# Minibinder variants against a Fido domain-containing protein

The target is a Fido domain-containing protein from Gammaproteobacteria.

Target sequence: MAEIVDAVNYLSVDDLIAINQRLIEEQTPDEPVGVLNPTNLSSSQARPSMVKYYAQTDDMFVLAAALIESLIQNHPFANANKRTAMMAGAIFLLLNGYELTAPGEEVVEIAVGIARKEYSVGELEAWLCQWSRAYDARQLCNVEDMTTVMGRFSIKLNP

Starting binder sequence: MSEELDKFIFRAYARINVAFLRDSGKYSDEEIARIKRRFINVYADLFGEDAADWTDERIEEWFSN

Here is the predicted structure of the unmutated complex.
């Protein structure tokens, strides 16, 4: 019997926390860092694998959209949920062979539109497909802990 | 290999940061340009490039593409 198990590279709960923490520390260090709803975070983290299983799909844009939409809608972090969702989606695609190349204004518009329920998840899937390009990620499957990776990215936003 | 992934992650990180900073309305175009330069200075240091080779035009293309 064929298994639907596949080498999809998923972000862990700890990866999502590290991304959220880094974005806040970099941009809005006065905003509280934290998980507002751990159950929602666990649920959002599980969305791509759940969708892969129940919809029997290998479409990375479907999986990335599920992650993004869930993080935005479920609001698991105290702050920066839209920014975290878009960054997590972009990293998820990178780990799975695609680079999101959308202009910054498009990224903001889609994130806000998902939050306001102005776009469906299907429209997000199509948007991701439109703005992504393939690259060979096979050598990149063993990505290190996002805490370590994000920790190397340090700038100062001095007024 | 792992360095290549880090470059792509850094660029996504930088582009998403700048997109939301611009949308916040808190930063002038000049301030955004300086922030982009700061991202590039870190990128150059992390990945062994010479920051002097990064003209303002190249930086804008890097953030736009």
């Amino acid at each position: 019997m064929a298994e639907i198990v596949d080498a999809v590279n998923y972000l862990s709960v700890d990866d999502l926390i590290a991304i959220n923490q880094r974005l806040i520390e970099e941009q809005t260090p006065d905003e509280p860092v934290g998980v507002l709803n751990p159950t929602n975070l666990s649920s959002s983290q599980a969305r791509p694998s759940m969708v892969k299983y129940y919809a029997q799909t290998d479409d990375m844009f479907v999986l990335a959209a599920a992650l993004i939409e869930s993080l935005i809608q479920n609001h698991p972090f105290a702050n920066a949920n839209k920014r975290t969702a878009m960054m997590a989606g972009a990293i998820f695609l990178l780990l799975n062979g695609y680079e999101l190349t959308a202009p910054g204004e498009e990224v903001v518009e889609i994130a806000v539109g998902i939050a306001r329920k102005e776009y469906s998840v299907g429209e997000l899937e199509a948007w991701l497909c439109q703005w992504s390009r393939a690259y060979d990620a096979r050598q990149l499957c063993n990505v290190e802990d996002m805490t370590t990776v994000m920790g190397r990215f340090s700038i100062k936003l001095n007024p | 290999m792992s360095e290549e992934l880090d470059k792509f992650i850094f660029r996504a990180y930088a582009r998403i940061n700048v997109a939301f900073l611009r949308d916040s309305g808190k930063y002038s175009d000049e301030e955004i340009a300086r922030i982009k330069r700061r991202f590039i200075n870190v990128y150059a240091d992390l990945f062994g490039e010479d920051a002097a080779d990064w003209t303002d035009e190249r930086i804008e293309e890097w953030f736009s593409n």

All structures and binding outcomes here are computer predictions of the interface, not laboratory measurements.

## Design 1: R15Q and N17F

In helix 1 of the starting binder, the first parent sequence, R15 hydrogen-bonds to the backbone of target T101 and A102, and N17 to target Q27. With R15Q and N17F, predicted binding is greatly reduced. No reliable bound structure emerges. Glutamine may not reach the target loop, and phenylalanine cannot replace the side-chain hydrogen bond of asparagine.

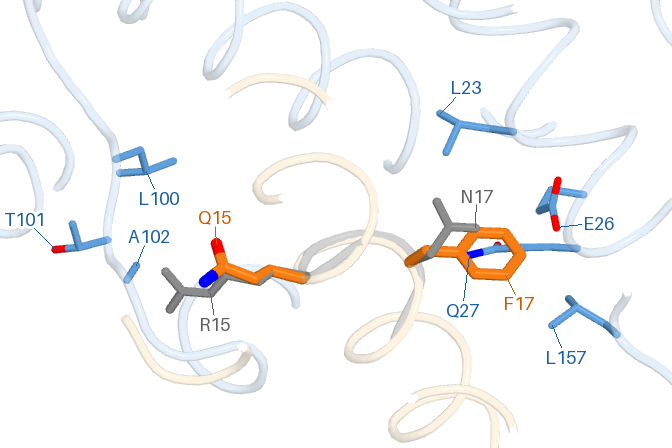
N17F and R15Q overlaid on the parent pose near target Q27, T101 and A102, with old side chains gray, new ones orange and target residues blue. Here and below, any dashes link polar atoms that lie close in one sampled model; the text counts only contacts that most of the models share.

## Design 2: L21H and R38G

Binder L21, in helix 1, rests against target Q27 and L157, while R38, in helix 2, hydrogen-bonds to the backbone of target K156. Together, L21H and R38G sharply reduce predicted binding. The binder's placement is uncertain. Histidine may be too polar beside L157, or glycine may destabilize helix 2.

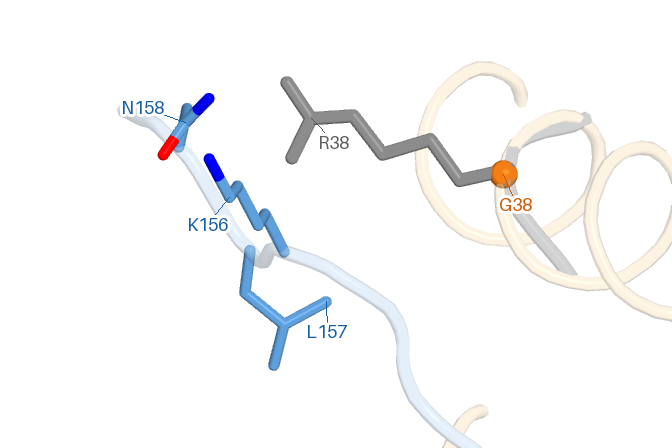
R38G overlaid on the parent pose, with target K156, L157 and N158.

## Design 3: F8K and F20W

F8K and F20W replace two aromatic residues of helix 1: F8 contacts target L94, E99 and Y135, and F20 sits among target K82, R83, M86, V107 and V108. Predicted binding is much reduced, leaving no dependable complex to inspect. Lysine probably gives up nonpolar packing despite the nearby acidic E99, and tryptophan may be too large for its site.

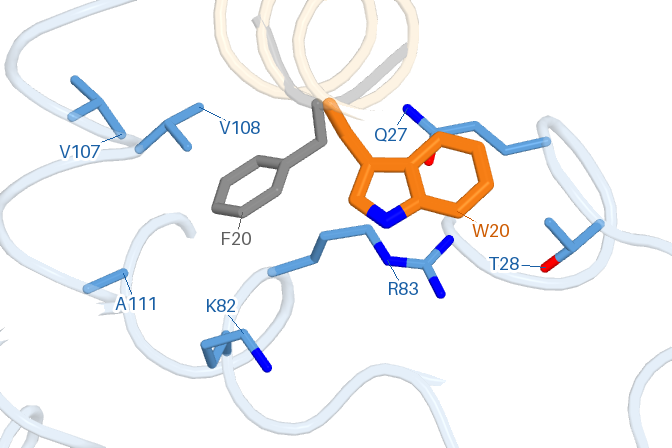
F20W superimposed on the parent pose among target K82, R83, V107 and V108.

## Design 4: L5E and N17S

L5E changes a helix 1 leucine that touches target L95 and L140, and N17S shortens the binder's partner for target Q27. The result is a large reduction in predicted binding. The new contacts are unresolved, but a carboxylate between two leucines is likely unfavorable, and serine may engage Q27 less fully.

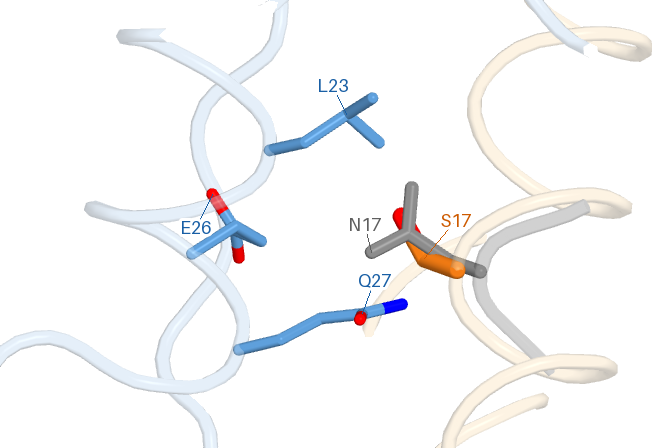
N17S on the parent pose, beside target L23, E26 and Q27.

## Design 5: F10V and Y13R

In helix 1, F10 leans on target F153. Binder Y13 lies among target R22, L23, M87, M150 and F153 and hydrogen-bonds to E26. Predicted binding is strongly reduced by F10V and Y13R, and the binder cannot be placed with confidence. Removing two rings from this largely hydrophobic patch, while adding a positive charge near target R22, is a plausible cause.

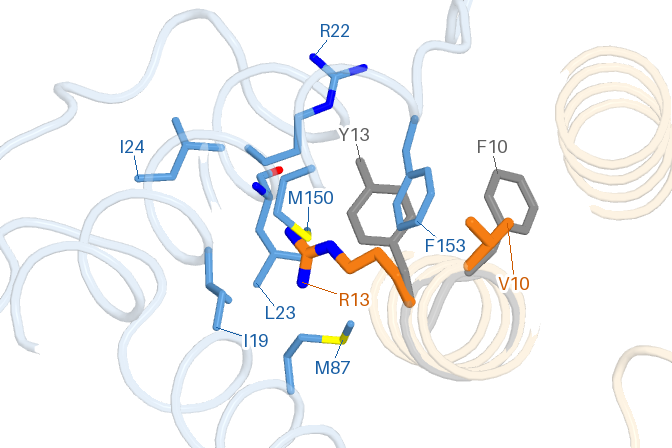
Y13R and F10V overlaid on the parent pose near target R22, L23, M87 and F153.

## Design 6: R11L and L46A

Binder R11, in helix 1, forms a salt bridge with target E99 but also lies near the like-charged R133. In helix 2, L46 contacts target R152 and F153. The design carrying R11L and L46A shows greatly reduced predicted binding and no trustworthy pose. Any relief of repulsion may be outweighed by leaving E99 without a polar partner and F153 less covered.

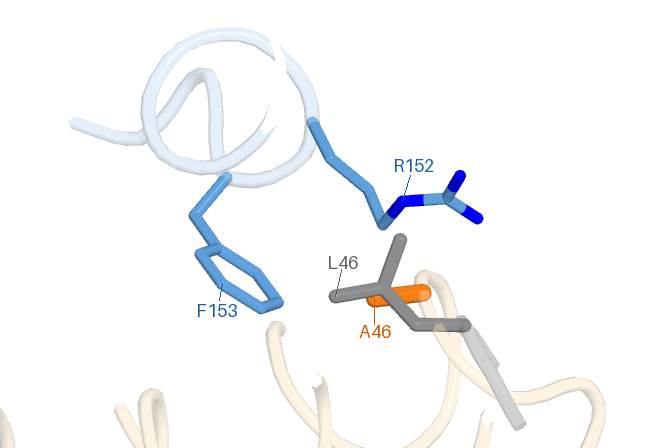
L46A with target R152 and F153.

## Design 7: D6N and A12L

D6N neutralizes a helix 1 residue that forms a salt bridge with target R152, and A12L enlarges one that only grazes target M87, A90 and L94. Predicted binding is heavily reduced. The bound geometry is unclear, though leucine may not fit where the binder and target helices approach closely. The effects of the two mutations cannot be separated.

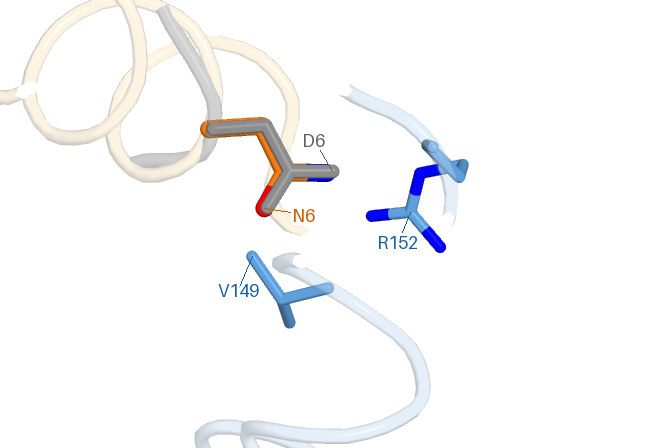
D6N superimposed on the parent pose, with target V149 and R152.

## Design 8: D6L and D23A

D6L and D23A replace aspartates at opposite ends of helix 1, where D6 pairs with target R152 and D23 lies against target V108. Here predicted binding is greatly improved.

Binder L6 trades the salt bridge for packing against target V149, and A23 keeps the V108 contact. Elsewhere, binder M1 gains a backbone hydrogen bond to target N142 and a contact with V149, binder R38 reaches target I155, and binder I9 loses V149. Nonpolar side chains probably suit these two valines better than carboxylates, which are costly to shield from water, and both new residues favor a helix. Neither mutation is tested alone, and both enter the parent sequence.

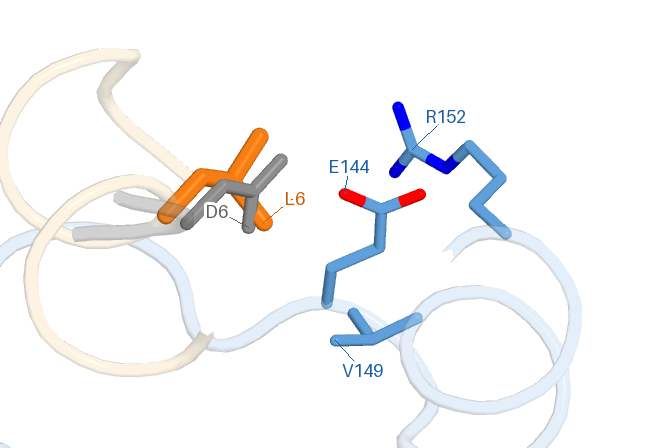
D6L with target E144, V149 and R152.

## Design 9: R15E and I16N

R15E reverses the charge of the binder residue bonded to the backbone of target T101 and A102. I16N makes its neighbor, which touches target M86 and M87, polar. This pair severely reduces predicted binding and yields no credible complex. Glutamate cannot donate hydrogen bonds to backbone carbonyls, and asparagine is a poor match for methionines, so either could be responsible.

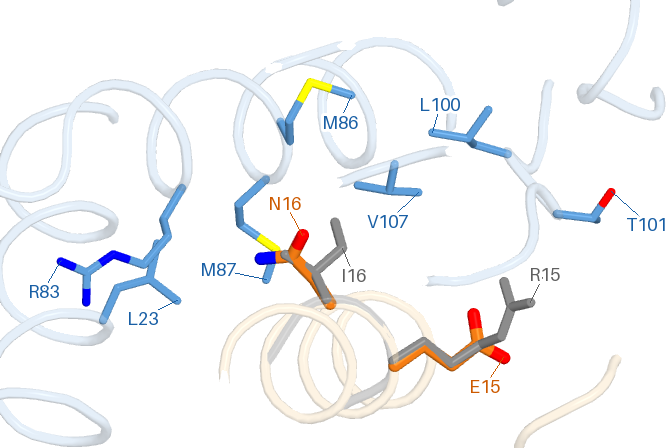
I16N and R15E on the parent pose, near target M86, M87 and T101.

## Design 10: R38Y and N65Y

Binder R38 contacts target I155 and the backbone of K156, while the C-terminal N65 only brushes target T101 and R133. With R38Y and N65Y, predicted binding is improved.

Y65 hydrogen-bonds to target E99 and lies against E99 and T101, whereas Y38 makes only glancing contact with target E26 and K156. Binder N17 and F39 both gain contact with E26. In exchange, binder M1 loses its hydrogen bond to target N142, L6 its contact with V149, and R11 its salt bridge with E99. The contacts suggest that Y65 supplies the benefit by covering a target strand, although R38Y may contribute. Both mutations join the parent sequence.

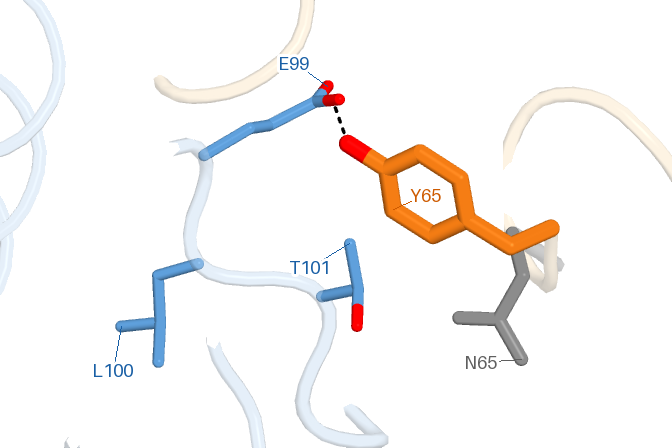
N65Y with target E99, L100 and T101.

## Design 11: A12V and N17S

A12V adds bulk where the binder lightly touches target M87, A90 and L94. N17S trims a residue that now contacts target E26 and bonds to Q27 through both backbone and side chain. Relative to the new parent sequence, predicted binding is much reduced.

V12 packs against A90 and L94, but S17 retains only a hydrogen bond to Q27. Binder Y13 loses its hydrogen bonds to target R22 and E26, and binder L6 separates from target F153. Valine may wedge helix 1 outward, or serine may hold it less firmly.

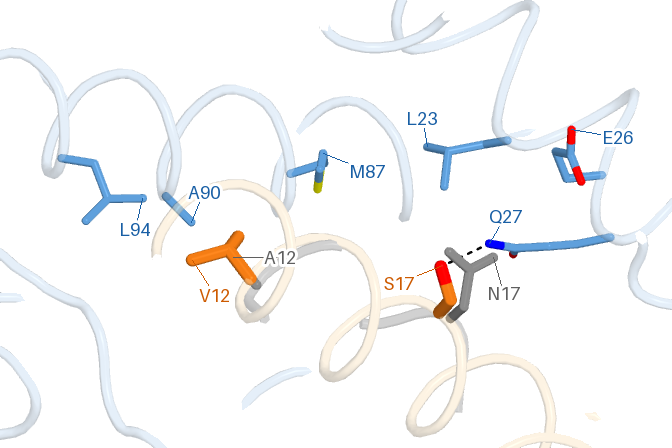
N17S and A12V with target E26, Q27, A90 and L94.

## Design 12: I16V and N17S

I16V removes a methyl group from the binder's contact with target M86 and M87, while N17S shortens the side chain facing target E26 and Q27. A large reduction in predicted binding follows, with no well-defined pose. The two small truncations may together loosen the middle of helix 1 from the target.

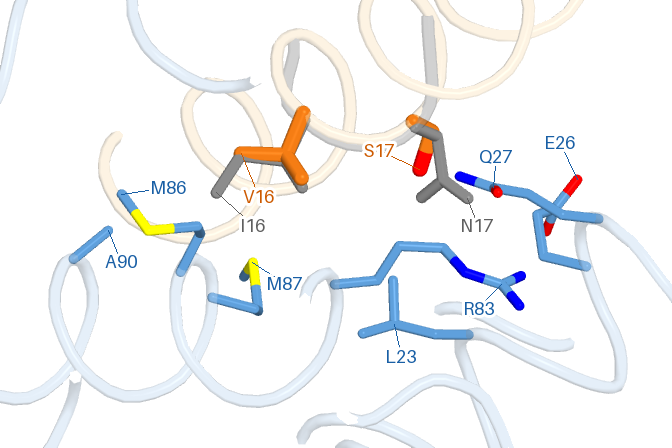
I16V and N17S overlaid on the parent pose, with target E26, Q27, M86 and M87.

## Design 13: L5R and F8Y

In the parent sequence, L5 touches target L94 and L140, and F8 touches target L94, E99 and Y135. L5R and F8Y leave predicted binding sharply reduced. No new contacts can be assigned reliably. Both mutations add polarity around L94, which probably favors nonpolar partners.

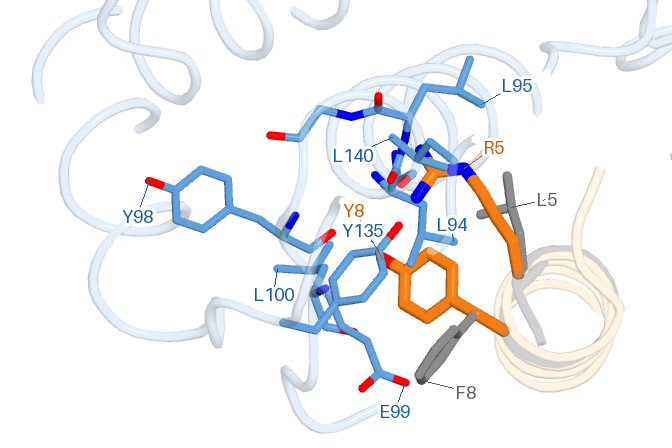
L5R and F8Y on the parent pose, near target L94, E99, Y135 and L140.

## Design 14: N17T and Y65N

N17T places a branched side chain at the binder's contact with target E26 and Q27, and Y65N reverts the tyrosine lying on target E99 and T101. Predicted binding is greatly reduced.

T17 still touches and hydrogen-bonds to Q27, but lacks the backbone hydrogen bond and the E26 contact. N65 scarcely reaches T101, and binder Y13 loses its bond to target R22. Binder R11 regains E99, R15 regains the T101 backbone, and M1 meets target V143. These gains apparently cannot offset the weaker contacts at positions 17 and 65.

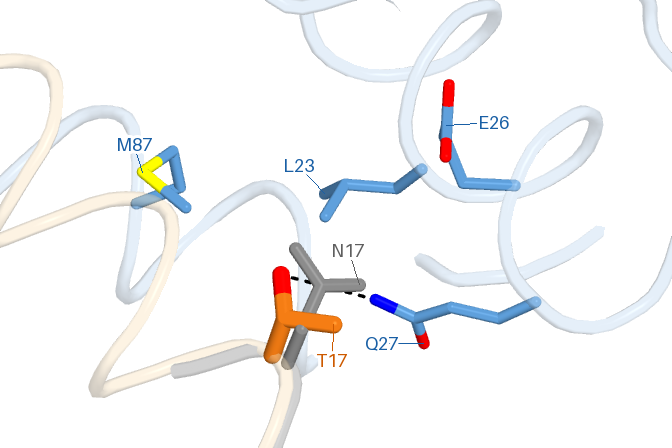
N17T with target L23, E26, Q27 and M87.

## Design 15: I16V and A19T

Binder I16 rests on target M86 and M87, and A19, one helical turn away, sits against target G104. Introducing I16V and A19T strongly reduces predicted binding, and the bound arrangement is uncertain. Valine may underfill the methionine site, while threonine may crowd the close approach to the glycine.

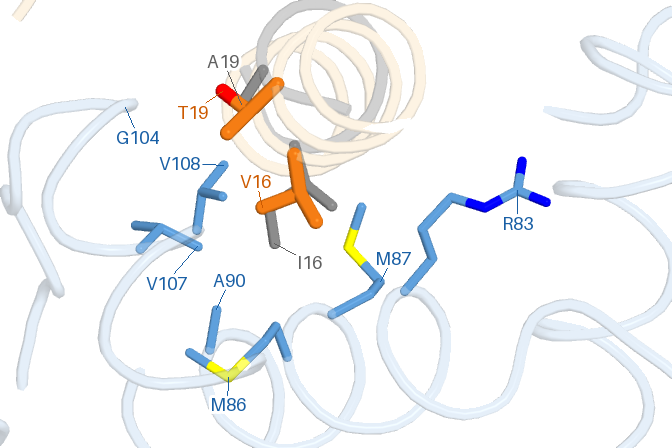
I16V and A19T with target M86, M87, G104 and V107.

## Design 16: I16H and N41I

I16H alters the binder's contact with target M86 and M87, and N41I changes a helix 2 residue lying against target L157. Predicted binding is far reduced from that of the parent sequence, with no convincing pose. A polar ring may fit the methionines poorly, while the contacts offer no clear account of N41I.

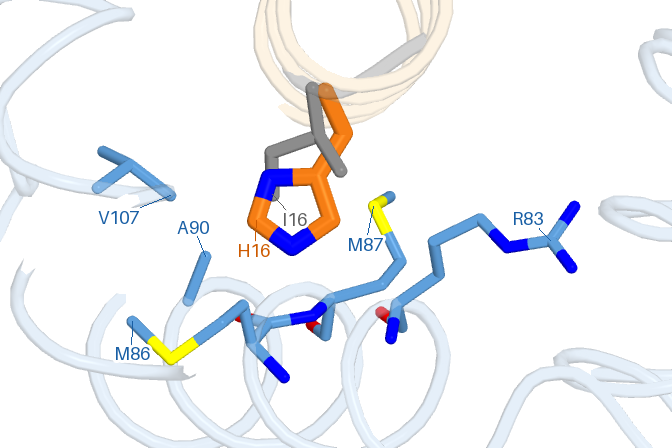
I16H superimposed on the parent pose near target R83, M86 and M87.

## Combined mutations: D6L, D23A, R38Y and N65Y

Design 10 ranks highest overall. Its interface is modelled with confidence, and its predicted binding is greatly improved over the starting binder.

Final sequence: MSEELLKFIFRAYARINVAFLRASGKYSDEEIARIKRYFINVYADLFGEDAADWTDERIEEWFSY

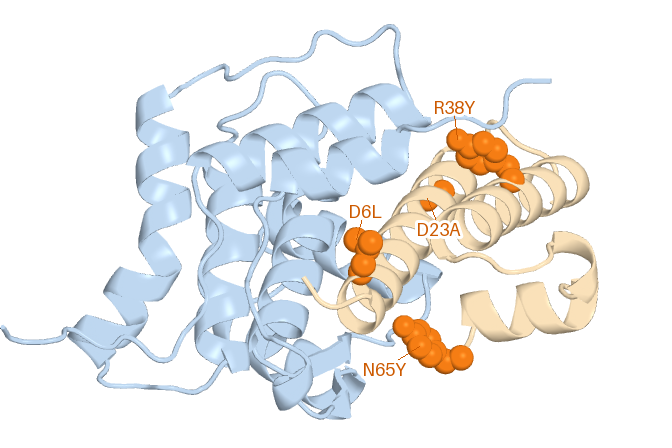
The whole final complex, with the target pale blue, the binder pale orange and the side chains that differ from the start as orange spheres.

## What the predictions favor

Helix 1 carries most of the modelled interface. The predictions favor nonpolar binder residues along it: L5 and F8 around target L94, then L6, I9 and F10 around target F153, I16 on target M86 and M87, and F20 and A23 by target V108. Small side chains appear to suit binder positions 12 and 19.

Hydrogen bonds complete this surface, running from binder Y13 to target R22 and E26, from N17 to Q27, from R15 to the A102 backbone, and from the terminal Y65 to E99. Helix 2 adds packing, with binder L46 on target F153 and binder N41, V42 and D45 on target L157.

The predictions disfavor charges beside the target's leucines and valines, loss of the helix 1 aromatic rings, and added bulk at close approaches. Every design that replaces binder I16 or N17 has greatly reduced predicted binding, even when the change is conservative. Because all mutations come in pairs, each preference at a single position remains an inference.